Target, a DUF1871 family protein from Sphingomonas: MIPKLEAIKHLFLHEWDPIGVVEFPEAADEYDSYALRVFTALHSGATEQDIADYLTWLELDHMGLSVSSGRSEAIACKVIEIHASVPSA
Starting antibody Fv, heavy chain (HC) then light chain (LC): VH: EVQLEQSGAELMKPGASVKISCKATGYTFRRSIIEWIKQRPGHSLEWIGEIDLFLNVTYYNEKVKGKVTFTADASSNTAYMQLSSLTSEDSAVYYCARDSRGNDYWGQGTTLTVSS VL: DIELTQSPATLSVTPGDSVSLSCRASQSVRHKLHWYQQKSHESPRLLIKYASTLVSGIPSRFSGSGSGTDFTLSINSVETEDFGVYFCQQNKSIQITFGGGTKLDIK

Predicted structure:
Amino acid sequence: MIPKLEAIKHLFLHEWDPIGVVEFPEAADEYDSYALRVFTALHSGATEQDIADYLTWLELDHMGLSVSSGRSEAIACKVIEIHASVPSA
Amino acid sequence: EVQLEQSGAELMKPGASVKISCKATGYTFRRSIIEWIKQRPGHSLEWIGEIDLFLNVTYYNEKVKGKVTFTADASSNTAYMQLSSLTSEDSAVYYCARDSRGNDYWGQGTTLTVSS
Amino acid sequence: DIELTQSPATLSVTPGDSVSLSCRASQSVRHKLHWYQQKSHESPRLLIKYASTLVSGIPSRFSGSGSGTDFTLSINSVETEDFGVYFCQQNKSIQITFGGGTKLDIK
């Protein structure tokens, strides 16, 4: 288990959740592959804007949604906070 | 409108390396995830891995780690798969594929034959 | 890796018959199970995504059902263009896997 990856998975399911699946336990892993890709990209120097643009692209291209004002930016900010966090001692 | 065109058939000797190309048209190349799939004659489909061109991230099937490398050239809208240290087990048809807006798009396949 | 086992390996039918093809996963893939068709000398084509969602442009005689570990592809009134091989595929794991395929042959 990788704590930062699990935190990003939790963030995507509980706060991003663009198709509204959080209340269905059978869909709890819906965004896990996207979280893994984002986690990997952060270790290769992806910026907050790169993450925001990626989430918007997933909404439009993979999920068939309209443009969501501000959500991708808010979630990307929290992703960066998770990535930058220090482990509790 | 989305098209994936693969390079032609290859006949190679054991121990050589080969690079298979997948040229994309009809969409923004850097906004895509490309899957690579192998199919030996009479066998099922086998996932080789993917390259996420948006985030510049790669994932490989663990069974082919060290044998396969994915690259891309944005100026030519082309993704590449390189296979090294070829053996007869590498003889197969290789596909590139992607999903977009609920539809899948597949290249026509590239036949690789490895024989001594 | 999540293993997908398809049965039967071969199914021989007459056009007009209705058929069901089975895919069983070694662990739950929830709804992240997809069905492909591959005709001779062609690339695979997606038929059903997320266990039961028919892809745009695929004939309505195709349908999918199931969740978790047991999945079924059904073809109501098989037509001559339906003969070929059918594969299931899961992407619940980043390590994507395919089933061994079911060959649909003319009787």
């Amino acid at each position: 288990m990788i704590p930062k990856l699990e935190a990003i998975k939790h963030l995507f399911l509980h706060e991003w959740d663009p198709i509204g699946v959080v209340e269905f336990p059978e869909a709890a892993d819906e965004y896990d592959s996207y979280a893994l890709r984002v986690f990997t990209a952060l270790h290769s120097g992806a910026t907050e804007q790169d993450i925001a643009d990626y989430l918007t692209w997933l909404e439009l291209d993979h999920m068939g949604l309209s443009v969501s004002s501000g959500r991708s930016e808010a979630i990307a900010c929290k992703v960066i906070e998770i990535h930058a966090s220090v482990p509790s001692a | 409108e989305v098209q994936l065109e693969q390079s032609g058939a290859e006949l190679m000797k054991p121990g050589a390396s080969v690079k298979i190309s997948c040229k994309a048209t009809g969409y923004t190349f850097r906004r895509s995830i490309i899957e690579w799939i192998k199919q030996r004659p009479g066998h099922s489909l086998e996932w080789i891995g993917e390259i996420d061109l948006f985030l510049n991230v790669t994932y490989y099937n663990e069974k082919v780690k060290g044998k396969v490398t994915f690259t891309a050239d944005a100026s030519s809208n082309t993704a590449y798969m390189q296979l090294s240290s070829l053996t007869s087990e590498d003889s197969a048809v290789y596909y590139c594929a992607r999903d977009s807006r609920g539809n899948d798009y597949w290249g026509q396949g590239t036949t690789l034959t490895v024989s001594s | 890796d999540i293993e997908l086992t398809q049965s039967p390996a071969t199914l021989s039918v007459t056009p007009g018959d209705s058929v069901s093809l089975s895919c069983r996963a070694s662990q739950s893939v929830r709804h992240k199970l997809h069905w492909y068709q591959q005709k001779s000398h062609e690339s695979p084509r997606l038929l059903i995504k997320y266990a039961s969602t028919l892809v745009s442009g695929i004939p309505s005689r195709f349908s999918g059902s199931g969740s978790g570990t047991d999945f079924t592809l059904s073809i109501n009134s098989v037509e001559t263009e339906d003969f070929g091989v059918y594969f299931c595929q899961q992407n619940k794991s980043i390590q994507i896997t395919f089933g061994g395929g079911t060959k649909l042959d003319i009787k």

Residues are numbered sequentially along each chain. Both the complexes and the binding outcomes here are computed from models, not measured, so whether any design really binds is unknown.

The site is mostly helical. In the starting model, HC CDR-H1 and CDR-H2 lie over target L36, R37, T40, A41, D53, Y54 and W57, a mix of greasy, aromatic and charged surface. CDR-H3 meets L60 and D61. The light chain covers an acidic corner at E26, D29 and E30, using R30 and K32 of CDR-L1. Each design below changes the running best, which at first is the starting antibody.

The first design carries HC F54→L. F54 sits in CDR-H2 and packs against target D53, Y54 and W57. Computed binding goes down sharply, and the running best stays as it is. L54 still touches target Y54 and W57 but loses D53, and HC R31 gains a hydrogen bond from its backbone to W57. Leucine probably fills this spot less completely than phenylalanine.

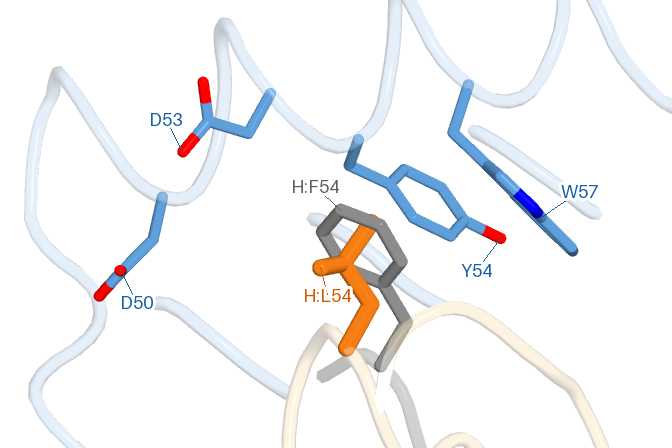
HC F54→L beside target D50, D53, Y54 and W57, with the old side chain in gray, the new one in orange and the target in blue. Each close-up shows one of several predicted models, with close polar atoms joined by dashes; the text goes by what most predictions agree on, which may be fewer bonds.

HC F54→W tests the opposite change in size at the same place, against the same three target residues. Computed binding again falls a long way, so F54 remains. The model finds no settled position for W54, which suggests that the larger double ring is too bulky here.

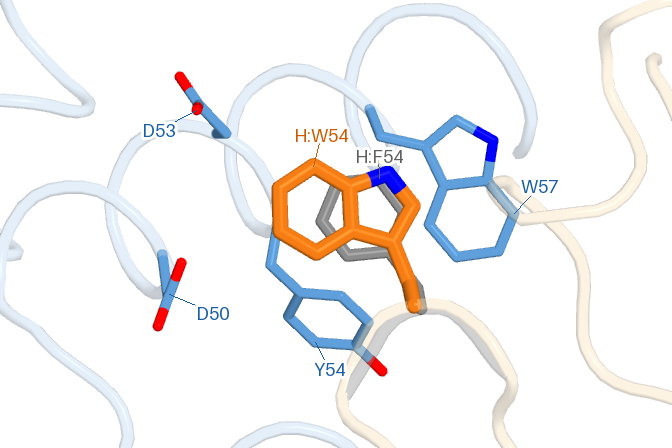
HC F54→W beside target D50, D53, Y54 and W57.

Next come HC V57→S + LC Y50→K + LC I94→L. HC V57, in CDR-H2, packs on target T40 and A41; LC Y50, in CDR-L2, has no steady contact; LC I94, in CDR-L3, packs on L36. The combination is predicted to bind much worse and is dropped. S57 keeps T40 but loses A41, K50 only grazes H62, and L94 adds S33. HC Y59 loses its hydrogen bonds to T40 and the L36 backbone, and LC R30 loses one to the E26 backbone. Polar serine is probably a poor match for A41, though the three mutations can't be separated.

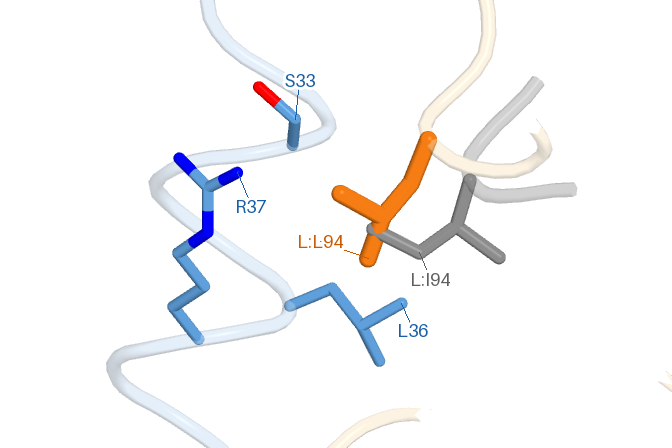
LC I94→L beside target S33, L36 and R37.

HC E50→S removes a CDR-H2 acid that forms a salt bridge with target R37. Computed binding hardly moves, and the running best is kept. S50 has no steady contact with the target, so the lost salt bridge seems to contribute little to the prediction.

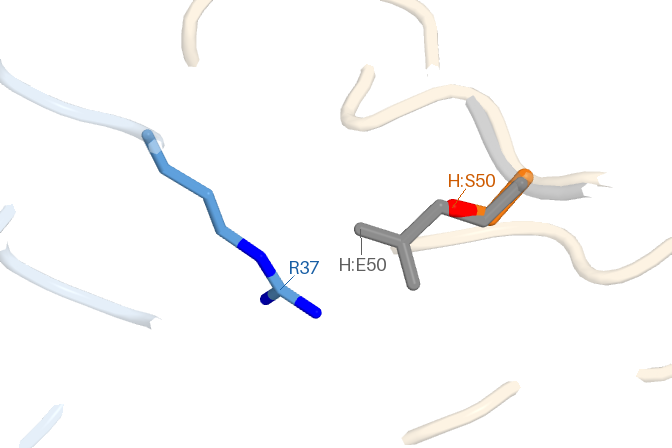
HC E50→S beside target R37.

In CDR-H3, HC R101→K replaces a residue whose side chain hydrogen-bonds to the L60 backbone, and which also packs on D61 and pairs with it backbone to backbone. The predicted result is level, so R101 stays. K101 keeps both D61 contacts and loses only the bond to L60. Lysine also preserves the positive charge near D61, which may be why so little changes.

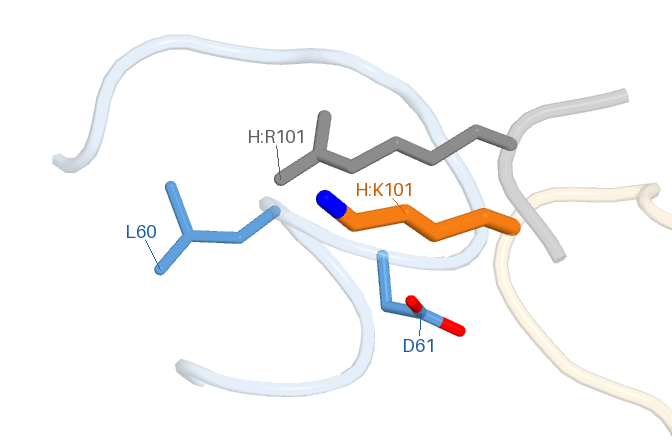
HC R101→K beside target L60 and D61.

HC I33→V + HC E50→D + LC K32→R makes three conservative swaps. I33, in CDR-H1, packs on target W57; E50 pairs with R37; LC K32 hydrogen-bonds to the E30 backbone. Together they leave computed binding about where it was, and none is carried forward. V33 makes only light contact with R37 and W57, D50 keeps the salt bridge, and HC D52 adds another to R37. LC R32 keeps its hydrogen bond and gains a salt bridge with E30. Similar chemistry at all three positions probably explains the small effect.

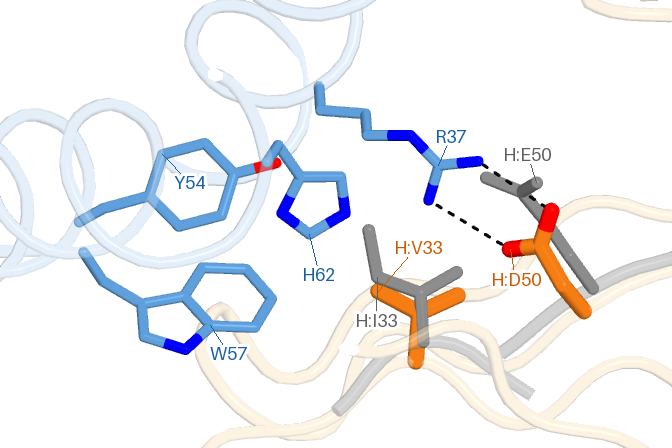
HC I33→V and HC E50→D beside target R37, Y54, W57 and H62.

HC V57→I + HC D99→E + HC R101→N spans CDR-H2 and CDR-H3. V57 packs on T40 and A41, D99 lightly touches D61, and R101 holds the L60 backbone and D61. This time computed binding goes up, and all three mutations enter the running best. I57 reaches R37 as well as T40 and A41, E99 lies near H62, and the N101 side chain packs on H62 and hydrogen-bonds to its backbone. HC L55 loses V38. The larger greasy side chain at 57 may help, but the gain belongs to the set.

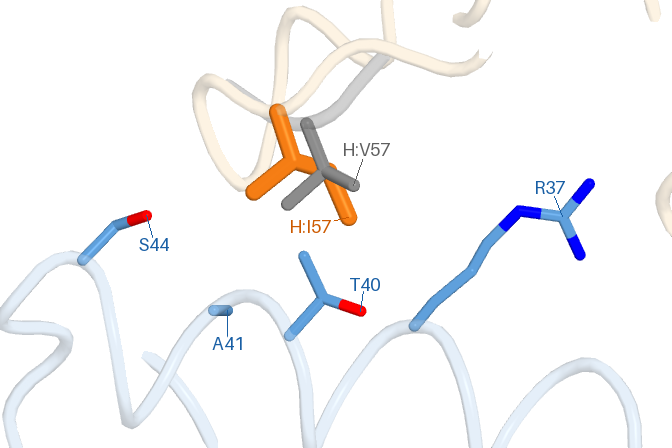
HC V57→I beside target R37, T40, A41 and S44.

HC F54→I returns to the CDR-H2 position that packs on D53, Y54 and W57, now in the new background. Computed binding stays level, so F54 is retained. I54 touches all three of those residues. HC R31 gains packing and a salt bridge with D53, while HC D52 loses its hydrogen bond to target Y54. Isoleucine, though smaller than phenylalanine, apparently still covers the spot.

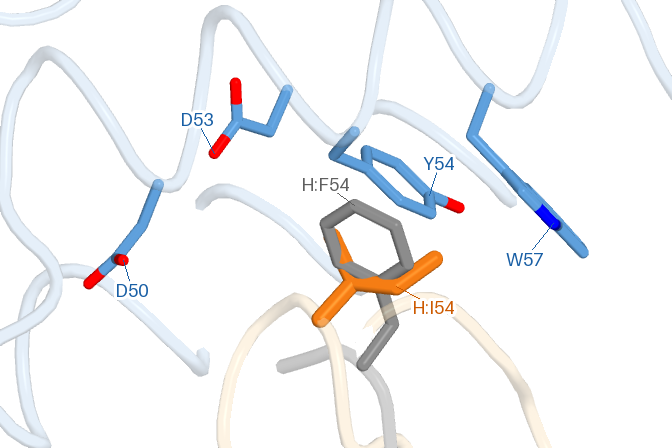
HC F54→I beside target D50, D53, Y54 and W57.

HC D52→N swaps a CDR-H2 acid, hydrogen-bonded to target Y54, for its neutral counterpart. Alone, it raises computed binding, and N52 joins the running best. N52 has only light contact with R37 and Y54, but HC R31 now packs on D53 and forms a salt bridge with it, and HC L55 regains V38. Removing a negative charge near acidic D53 probably helps.

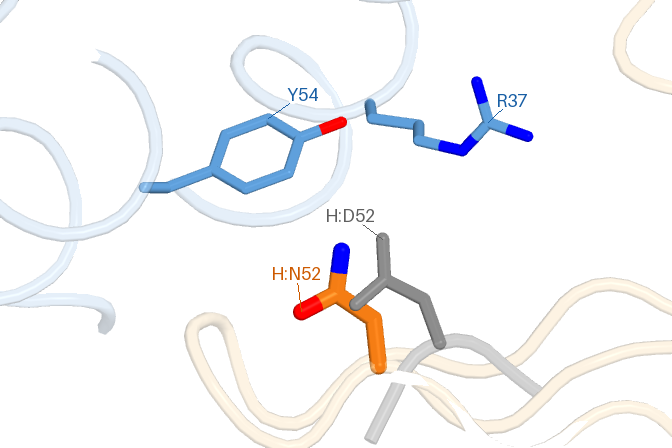
HC D52→N beside target R37 and Y54.

HC Y59→W + HC S100→K + HC N101→H follows. The Y59 side chain, in CDR-H2, packs on R37 and T40 and hydrogen-bonds to T40 and the L36 backbone. In CDR-H3, S100 hydrogen-bonds to D61, and N101 holds D61 and H62. Computed binding drops, and the set is rejected. W59 packs on L36 and T40 without either hydrogen bond, K100 lightly touches W57 and D61, and H101 shifts its contacts to D61. The lost hydrogen bonds are a plausible cause, but no single mutation can be blamed.

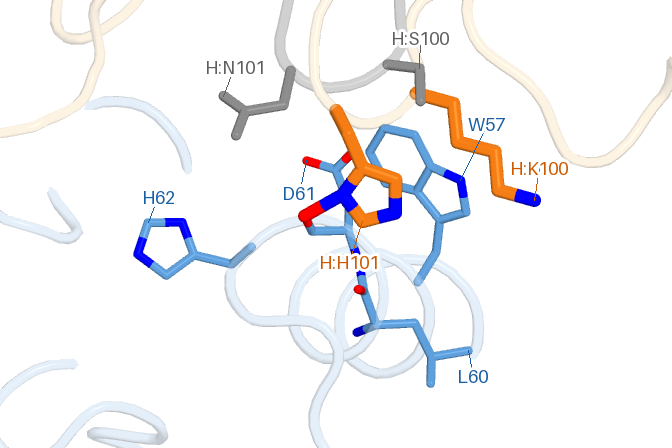
HC S100→K and HC N101→H beside target W57, L60, D61 and H62.

HC L55→I + HC E99→A + HC S100→A trims one CDR-H2 and two CDR-H3 residues. L55 packs on R37, V38, A41, I51 and Y54; E99 hydrogen-bonds to H62 but sits near like-charged D61; S100 hydrogen-bonds to D61. The prediction is worse, and the running best stands. I55 gives up V38 for A46 and D50, and both alanines make only light contacts. N101 also loses its backbone hydrogen bond to H62. Alanine side chains can't hydrogen-bond, which may account for part of the drop.

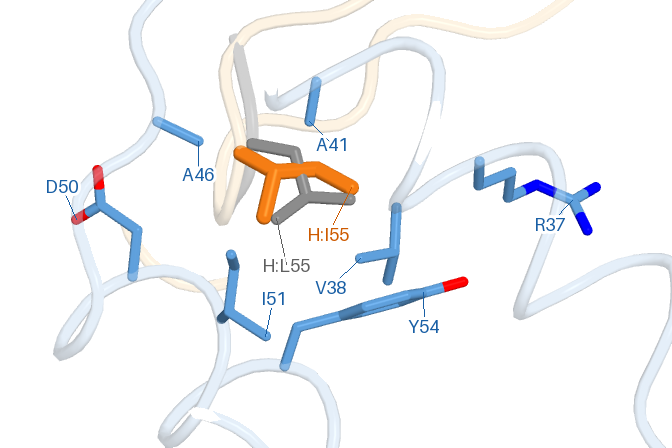
HC L55→I beside target R37, V38, A41, A46, D50, I51 and Y54.

HC L55→I + HC N101→G + LC K32→F tries isoleucine at 55 in other company. L55 has the same five contacts as before, N101 holds D61 and H62, and LC K32 hydrogen-bonds to the E30 backbone and forms a salt bridge with E30. Computed binding falls steeply, and nothing is kept. I55 loses V38 and I51, G101 retains only a backbone pairing with D61, and F32 packs on H62, as does LC Y50. HC Y59 loses the L36 backbone and HC E99 loses H62. Phenylalanine can't answer the charge of E30, a likely part of the problem.

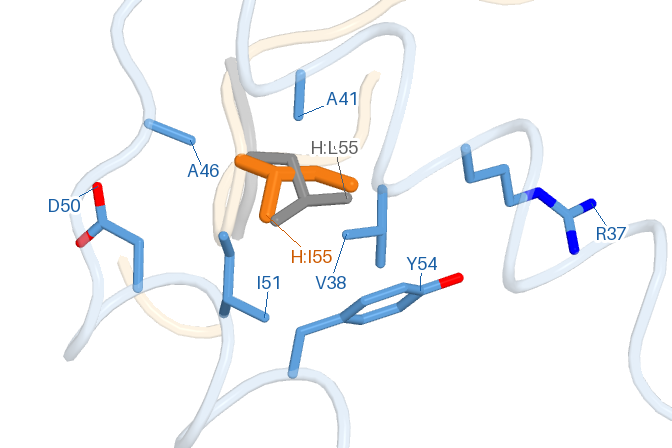
HC L55→I beside target R37, V38, A41, A46, D50, I51 and Y54.

HC R31→K changes a CDR-H1 residue that packs on D53 and forms salt bridges with D50 and D53. Predicted binding is essentially unchanged, and R31 stays. K31 keeps the D53 salt bridge but not the one to D50, while HC L55 now touches D50. The retained positive charge probably suffices.

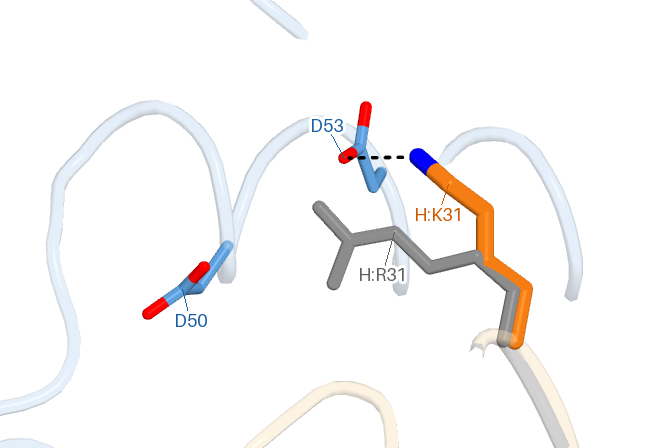
HC R31→K beside target D50 and D53.

HC R31→P + HC F54→Y + LC I94→D alters three loops. R31 pairs with D50 and D53, F54 packs on D53, Y54 and W57, and LC I94 packs on S33, L36 and R37. The net effect on computed binding is close to nil, and the running best is unchanged. P31 touches nothing steadily. Y54 keeps all three contacts and adds a hydrogen bond to W57, while D94 keeps S33 and L36 and hydrogen-bonds to R37 through its backbone. HC Y59 loses both hydrogen bonds, and N101 loses its backbone bond to H62. Gains and losses may offset each other.

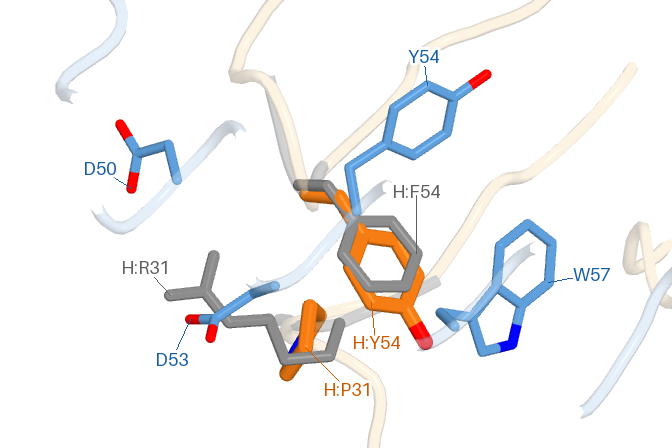
HC R31→P and HC F54→Y beside target D50, D53, Y54 and W57.

HC I33→V + HC F54→I + LC S93→Q combines two swaps seen earlier with a new one in CDR-L3. I33 packs on W57, F54 on D53, Y54 and W57, and LC S93 has no steady contact. Computed binding goes up, and the set becomes the running best. V33 and I54 keep the contacts of the residues they replace, Q93 touches nothing steadily, and HC S100 loses its hydrogen bond to D61. The contacts don't explain the gain.

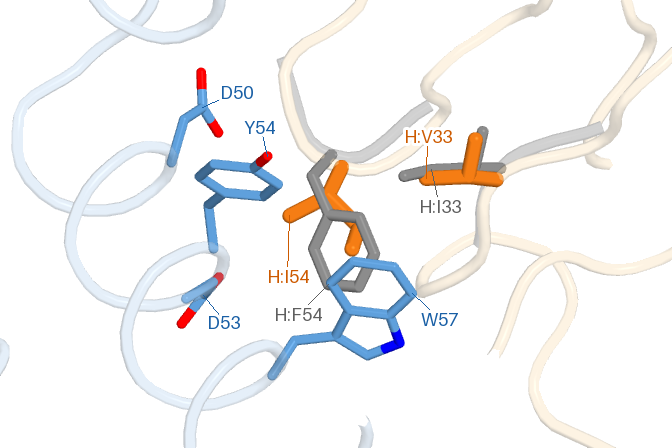
HC I33→V and HC F54→I beside target D50, D53, Y54 and W57.

That last set completes the best design overall, predicted to bind far better than the starting antibody. It carries HC I33→V, D52→N, F54→I, V57→I, D99→E and R101→N, plus LC S93→Q.

Final design, HC then LC: VH: EVQLEQSGAELMKPGASVKISCKATGYTFRRSVIEWIKQRPGHSLEWIGEINLILNITYYNEKVKGKVTFTADASSNTAYMQLSSLTSEDSAVYYCARESNGNDYWGQGTTLTVSS VL: DIELTQSPATLSVTPGDSVSLSCRASQSVRHKLHWYQQKSHESPRLLIKYASTLVSGIPSRFSGSGSGTDFTLSINSVETEDFGVYFCQQNKQIQITFGGGTKLDIK

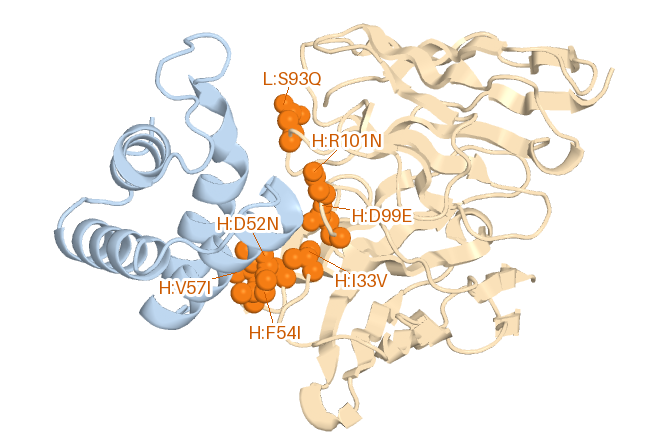
The whole final complex, with the target in pale blue, the binder in pale orange and the changed side chains as orange spheres.

What the predictions favor is a snug, greasy CDR-H2 over the target's helices. HC 54 needs a side chain that covers D53, Y54 and W57: phenylalanine and isoleucine do so, and tyrosine is tolerated in a combination, while leucine and tryptophan are best avoided. At HC 57, isoleucine over R37, T40 and A41 looks better than serine, and at HC 55 leucine looks safer than isoleucine, though both lessons come from combinations. HC 52 is the clearest single gain: neutral asparagine beats aspartate. HC 50 matters little, since losing its salt bridge with R37 costs almost nothing.

Around the edges, the evidence is softer. A positive charge at HC 31 suits D53 but isn't proven essential. In CDR-H3, asparagine at 101 and glutamate at 99 both reach H62 and arrive with a gain, while glycine or histidine at 101 and alanine at 99 appear only in sets that lose. On the light chain, R30, K32 and K92 face acidic D29 and E30 in the final model. Keeping position 32 basic is the sensible default, as arginine is tolerated there and phenylalanine appears in a set that fails badly.